# Mutating a minibinder against a GIY-YIG domain-containing protein

The target is a GIY-YIG domain-containing protein, with this sequence: MQAVVYIMASAPYGTLYVGVTAHLKQRVWQHKNRVDQGCFTARYKIFNLVYFETCESMSSAIRREKLLKRWRRSWKVDLIERTNRDWRDLYASI

The starting design is a minibinder of 90 residues: STLRRMYRILRRSQGYLTPAEIRFLIRAARRIIRRQPRYRATLEGIIAVLRNNPDNVDAVLDAVDVLSNIVQELIMDGHDHDLDNEDDDQ

Every structure and every effect on binding described here is predicted by computation, and none is measured at the bench.

## Y39N

Would we expect Y39N, in the binder's third helix, to bind less well than the starting design? No, better binding is anticipated. The tyrosine rests against target T15, whereas the smaller asparagine forms a hydrogen bond with it. Elsewhere, binder D65 gains a salt bridge to target R27. A compact amide plausibly suits this polar loop residue better than an aromatic ring does. Y39N is kept, and the variant becomes the incumbent, the design on which the next step builds and against which it is judged.

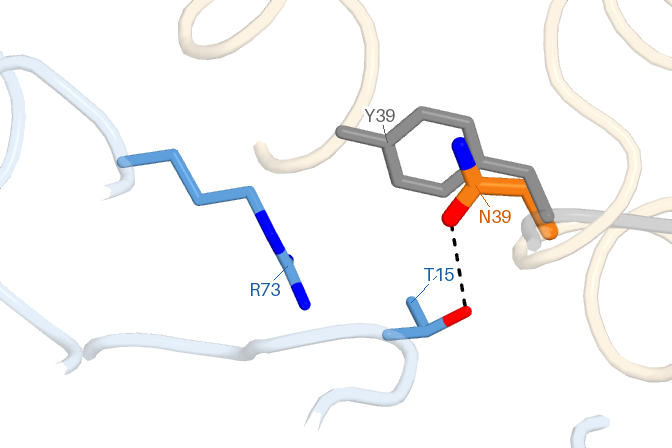
Y39N beside target T15 and R73, with the old side chain in gray, the new one in orange and the target's residues in blue. Throughout, dashed lines are the polar contacts of just the one model drawn; the discussion ignores those that don't recur across predictions.

## Q72Y

Is Q72Y, in the binder's fourth helix, deleterious to binding? Yes, it is predicted to be severely so. The glutamine lies against target K69, and the tyrosine keeps that contact while also reaching target R70. The contacts alone do not explain the loss, but notice that touching more of the target is no guarantee of improvement. The binder keeps Q72.

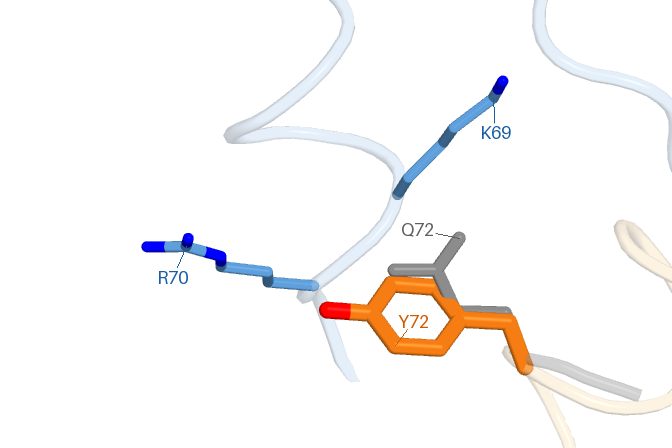
Q72Y with target K69 and R70.

## G45D

Does G45D, in the third helix, weaken or strengthen the association? It weakens it, according to the prediction. The glycine only grazes target A42, R43 and Y44. Aspartate presses against target Y44 and forms a salt bridge with target K45, while the bridge between binder D65 and target R27 disappears. Perhaps the new ion pair cannot repay the cost of crowding a carboxylate against an aromatic ring. The glycine stays.

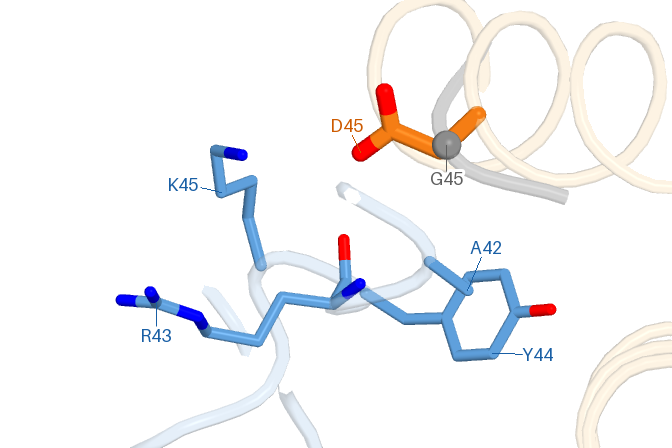
G45D alongside target A42, R43, Y44 and K45.

## M76D

How would you rate M76D, in the fourth helix: does it help, hurt or make no difference? It hurts predicted binding. Both side chains contact target R70, but the aspartate makes no salt bridge with it, and binder Q72 loses its contact with target K69. A long, flexible methionine probably lies along the arginine better than a short acid can, despite the appeal of opposite charges. The incumbent is unchanged.

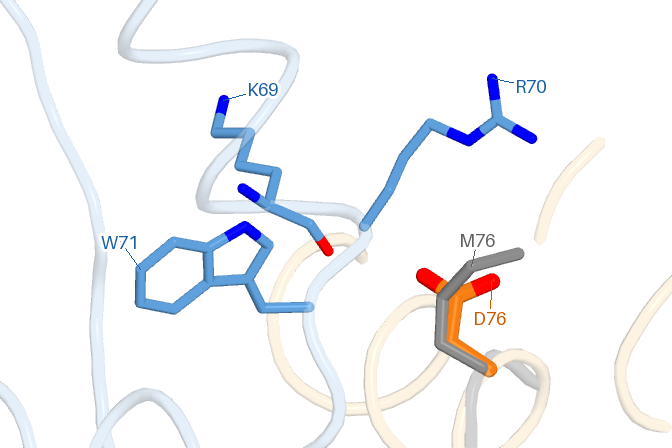
M76D near target K69, R70 and W71.

## D65Y

Should we anticipate weaker binding from D65Y, in the fourth helix? Yes, much weaker binding is predicted. The aspartate touches and hydrogen-bonds to Y17, on a strand of the target, and forms a salt bridge with target R27. Tyrosine still touches Y17 but exchanges those polar links for a hydrogen bond to target E65. Meanwhile, binder T42 and V66 both lose their packing against target Y44, which suggests that the bulky ring disturbs the seating of both helices. The mutation is dropped.

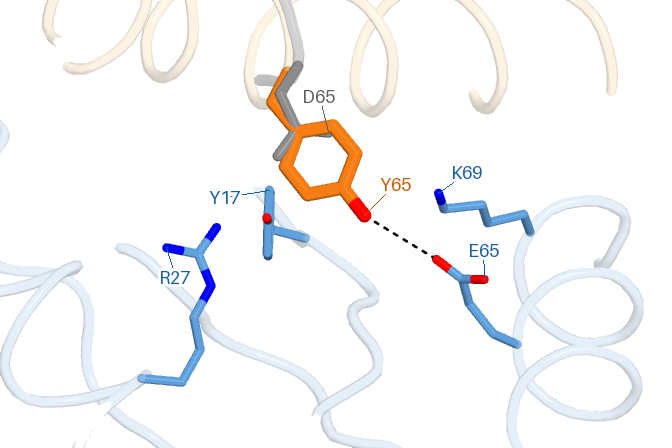
D65Y among target Y17, R27, E65 and K69.

## N69L

Is N69L, in the fourth helix, harmful to binding? Yes, the computed effect is a large loss. The asparagine sits against target Y17 and hydrogen-bonds to the backbone of target V18. With leucine, the binder cannot be placed reliably, so we have no new contacts to read. Leucine is similar in size but has no polar group, and the likely inference is that this stretch of target backbone needs a hydrogen-bonding partner. Leucine is not carried forward.

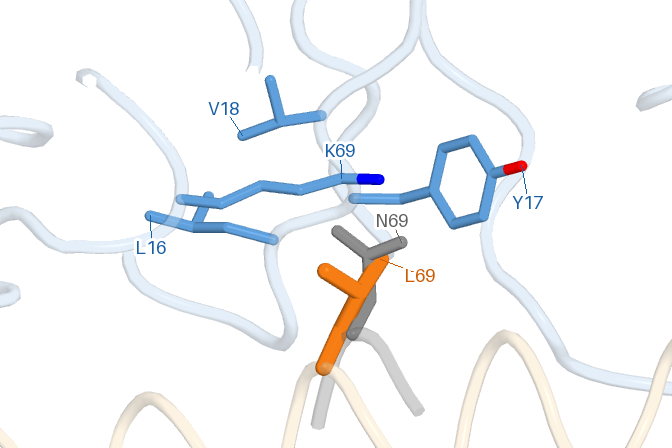
N69L with target L16, Y17, V18 and K69.

## E73I

Does E73I, in the fourth helix, loosen or tighten the binder's hold? It is predicted to loosen it greatly. The binder's glutamate lies against R73 and K76 on a target helix and forms salt bridges with both. Isoleucine has no charge to offer them, and the variant yields no trustworthy bound arrangement. Losing those ion pairs is the probable cause. The incumbent retains its glutamate.

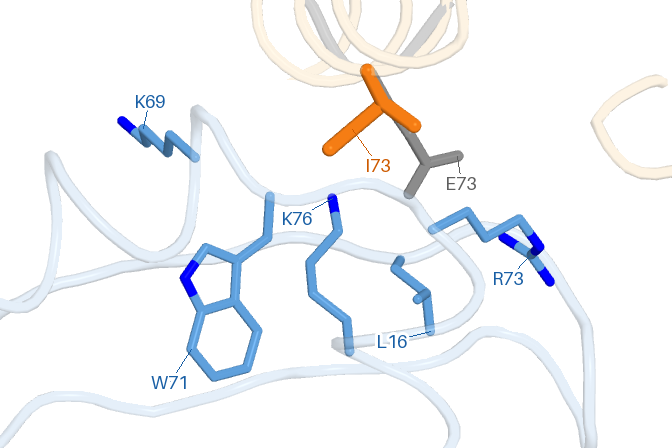
E73I laid onto the earlier design's pose, with target L16, K69, W71, R73 and K76.

## E73K

Is lysine at the same position, E73K, a help, a hindrance or neutral? It is a major hindrance to modelled binding. Lysine is long and polar like glutamate, but it brings a positive charge to the position that pairs with target R73 and K76. Repulsion is a reasonable explanation, although the variant's placement is too uncertain to show it. This step leaves the incumbent as it is.

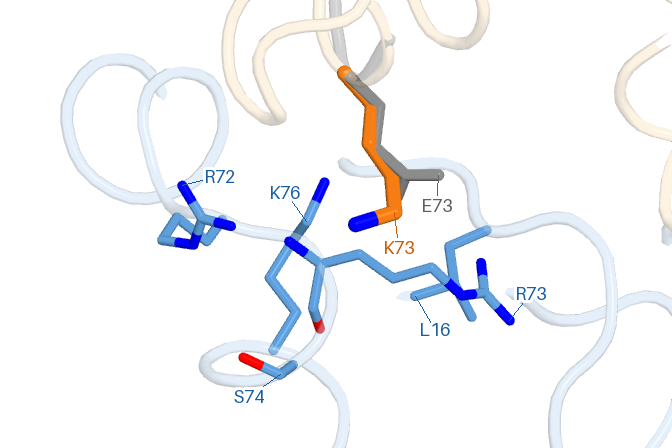
E73K superimposed on the earlier design's pose, with target L16, R72, R73, S74 and K76.

## N39K

Would you expect N39K, back in the third helix, to bind less well than the incumbent? Yes, weaker binding is anticipated. The asparagine's hydrogen bond to target T15 goes, and the lysine puts its positive charge near target R73. Binder R38 moves out of contact with that same arginine, and binder D65 loses its salt bridge to target R27. Trading a hydrogen bond for a meeting of like charges plausibly accounts for the decline. Asparagine stays.

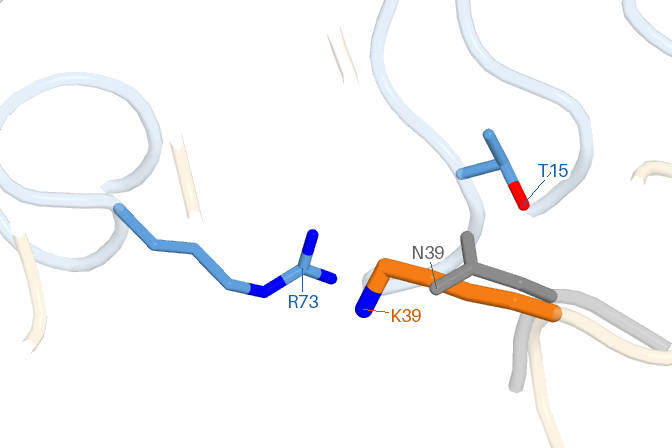
N39K beside target T15 and R73.

## N69Q

Is N69Q, in the fourth helix, deleterious? No, it is predicted to be advantageous. Glutamine preserves the asparagine's contact with target Y17 and its hydrogen bond to the backbone of target V18, and it also nestles against target V18 and K69. The extra methylene seems to add packing while keeping the amide that leucine lacks. The gain comes even though binder D65 loses its salt bridge to target R27, so that bridge appears dispensable. The incumbent is now Y39N/N69Q.

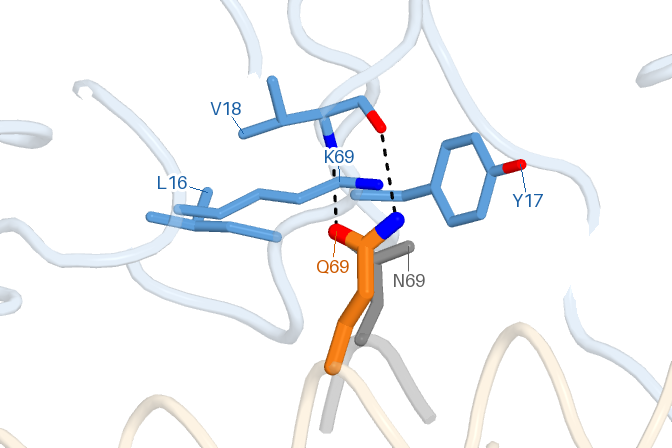
N69Q with target L16, Y17, V18 and K69.

## A59Y

Does A59Y, in the fourth helix, weaken or strengthen the association? It does neither, as predicted binding stays about the same. Alanine touches target F40, and tyrosine reaches both F40 and target Q37. Elsewhere, binder R38 gains a backbone hydrogen bond to target T15, while binder T42 loses its hydrogen bond to T15 and picks up a contact with target I46. These changes may roughly cancel. The ring is accommodated, but the incumbent keeps its alanine.

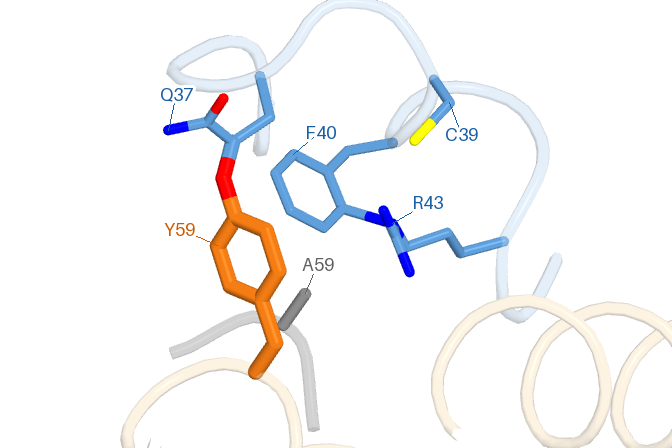
A59Y near target Q37, C39, F40 and R43.

## I70E

How should we rate I70E, in the fourth helix: helpful, harmful or neutral? It is very harmful in the prediction. Isoleucine fits against target T15, whereas glutamate hardly reaches it. The mutation probably costs the binder a snug nonpolar contact and leaves a charge with no partner in its place. The binder keeps I70.

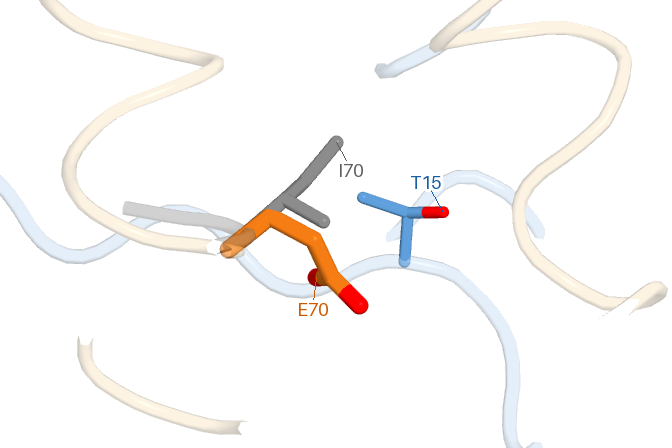
I70E next to target T15.

## D62N

Would one anticipate poorer binding from D62N, also in the fourth helix? Yes, far poorer binding is predicted. The aspartate forms a salt bridge with R34 on a target helix, and with asparagine no dependable model of the complex emerges. Because the two side chains are nearly identical in shape, the negative charge is most likely what matters here. A mutation that looks conservative can still remove the essential property. Aspartate is retained.

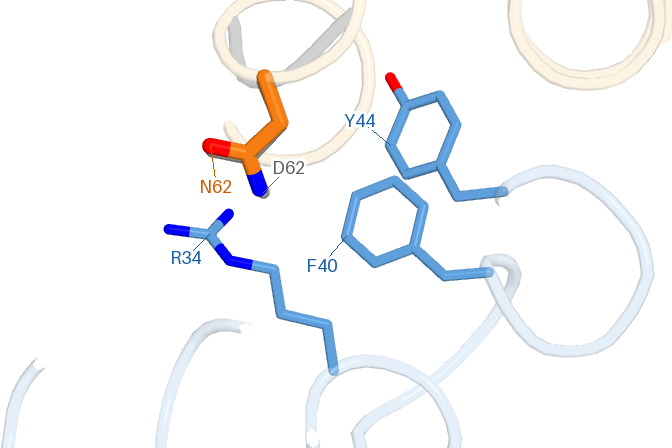
D62N laid onto the earlier design's pose, with target R34, F40 and Y44.

## Q72F

Is Q72F, in the fourth helix, detrimental to binding? Yes, modelled binding declines. Like tyrosine before it, phenylalanine keeps the glutamine's contact with target K69 and adds target R70. Binder T42 also gains a contact with target I46. These additions do not explain the loss, but with both rings faring worse, tyrosine by the wider margin, we can infer that a flexible polar side chain suits this spot better. Glutamine remains.

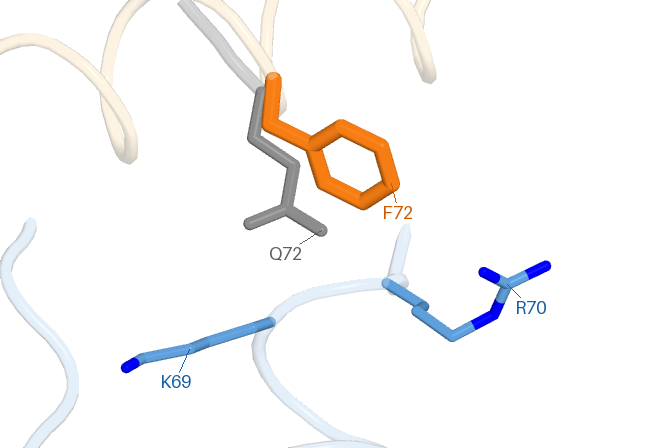
Q72F with target K69 and R70.

## N53E

Does N53E, in the loop between the binder's third and fourth helices, weaken or strengthen binding? It does neither to any clear degree in the prediction. Asparagine touches target C39 and hydrogen-bonds to target R43. Glutamate replaces those contacts with a salt bridge to the same arginine. It looks like an even trade, perhaps because an ion pair between loops is screened by water. The mutation is not adopted.

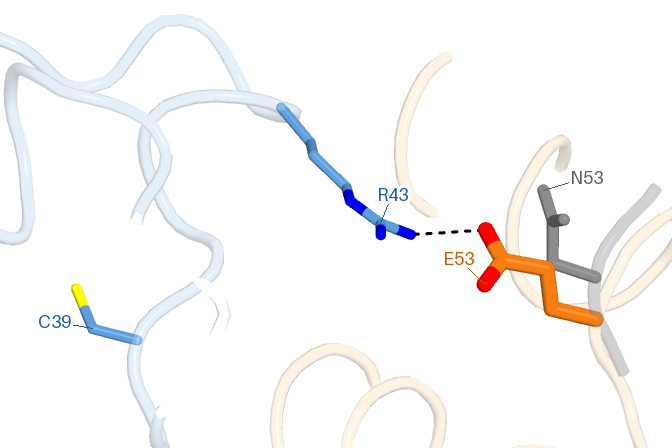
N53E beside target C39 and R43.

## D65N

What is your verdict on D65N, in the fourth helix: does it help, hurt or change little? It changes predicted binding little. In the incumbent, the aspartate lies against target Y17 and hydrogen-bonds to it, while asparagine only brushes that tyrosine. Neither the charge nor that bond seems essential, which supports bulk as the trouble with D65Y. Compare D62N, where the identical swap removes a salt bridge and is very costly. The incumbent keeps D65.

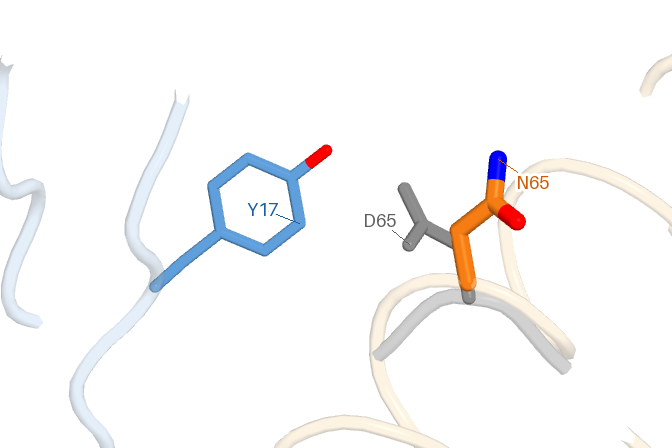
D65N next to target Y17.

## A59L

Should we expect A59L, in the fourth helix, to bind less well than the incumbent? No, comparable binding is anticipated. Leucine gives up the alanine's contact with target F40 and only skims target R43 and Y44. Since alanine, tyrosine and leucine all fare alike, this position appears tolerant, with little to gain from added size. Alanine stays.

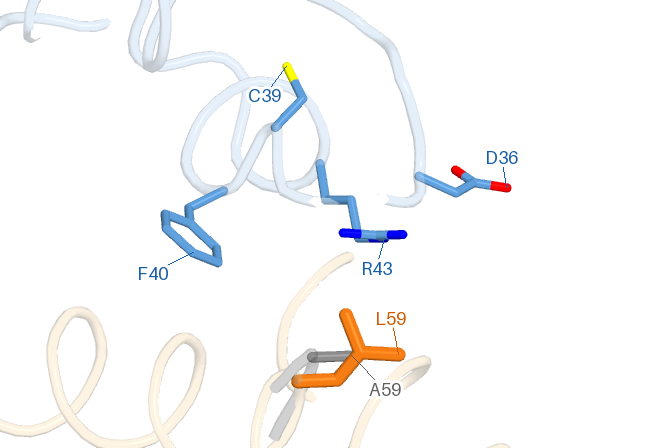
A59L near target D36, C39, F40 and R43.

## E73R

Is E73R, in the fourth helix, deleterious to binding? Yes, the predicted damage is severe. The glutamate that bridges to target R73 and K76 gives way to an arginine, and the complex can no longer be modelled with confidence. Arginine's reach and capacity for hydrogen bonding apparently cannot compensate for presenting a positive charge to a positive patch, much as with lysine. The mutation is set aside.

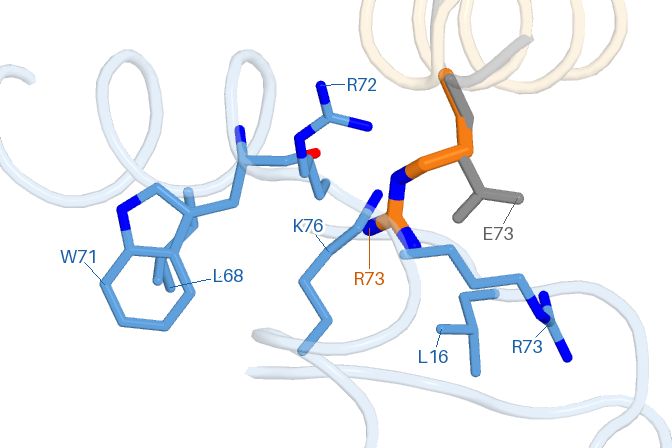
E73R superimposed on the earlier design's pose, with target L16, L68, W71, R72, R73 and K76.

## E73Y

How does E73Y rate at that position: a help, a hindrance or neutral? It is computed to be a serious hindrance. Tyrosine could in principle lay its ring against a cation, but it cannot reproduce the glutamate's salt bridges to target R73 and K76, and its bound position is unresolved. Aliphatic, basic and aromatic replacements all fare far worse, which points to the missing negative charge as their shared problem. Glutamate stays.

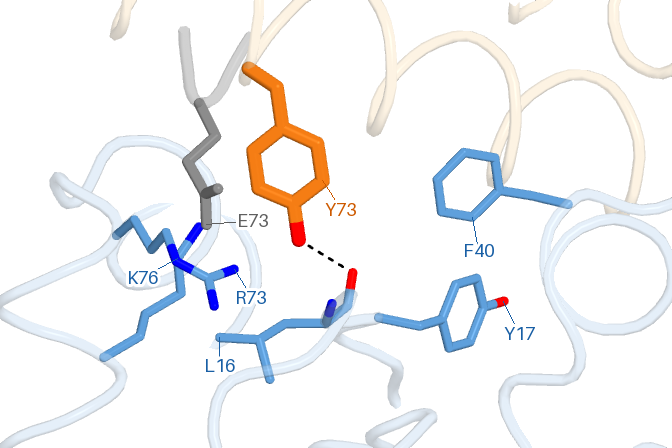
E73Y with target L16, Y17, F40, R73 and K76.

## Y39N/N69Q and what the target wants

The best design of the series is Y39N/N69Q. It is predicted to bind far better than the starting design, and its interface is modelled with confidence.

Its sequence is: STLRRMYRILRRSQGYLTPAEIRFLIRAARRIIRRQPRNRATLEGIIAVLRNNPDNVDAVLDAVDVLSQIVQELIMDGHDHDLDNEDDDQ

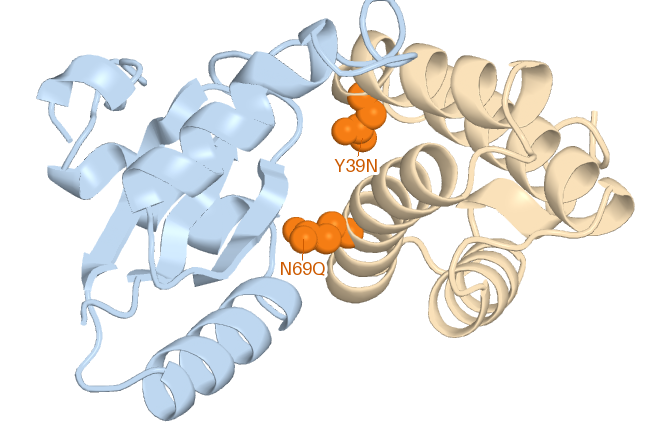
The whole final complex, with the target in pale blue, the binder in pale orange and the side chains changed by Y39N/N69Q as orange spheres.

So what does this target want from a binder? The predictions favor a fourth helix anchored by acids, with binder D62 facing target R34 and binder E73 facing target R73 and K76. Between those anchors they favor an amide at binder position 69 to bond with the backbone of target V18, preferably glutamine, and a nonpolar isoleucine at 70 against target T15. Farther along, binder Q72 and M76 offer flexible side chains to target K69 and R70. On the third helix, they favor a small neutral hydrogen-bonding partner for target T15 at position 39, and glycine over aspartate at 45.

The predictions argue against removing either anchoring charge, and against leucine at binder position 69, tyrosine at 65, aromatic rings at 72, and lysine or tyrosine at 39. Nor do they reward acid everywhere on account of the target's many basic residues, since it hurts at binder positions 45, 70 and 76. Positions 53 and 59 tolerate the substitutions tried, as 65 does asparagine, but none of these improves predicted binding.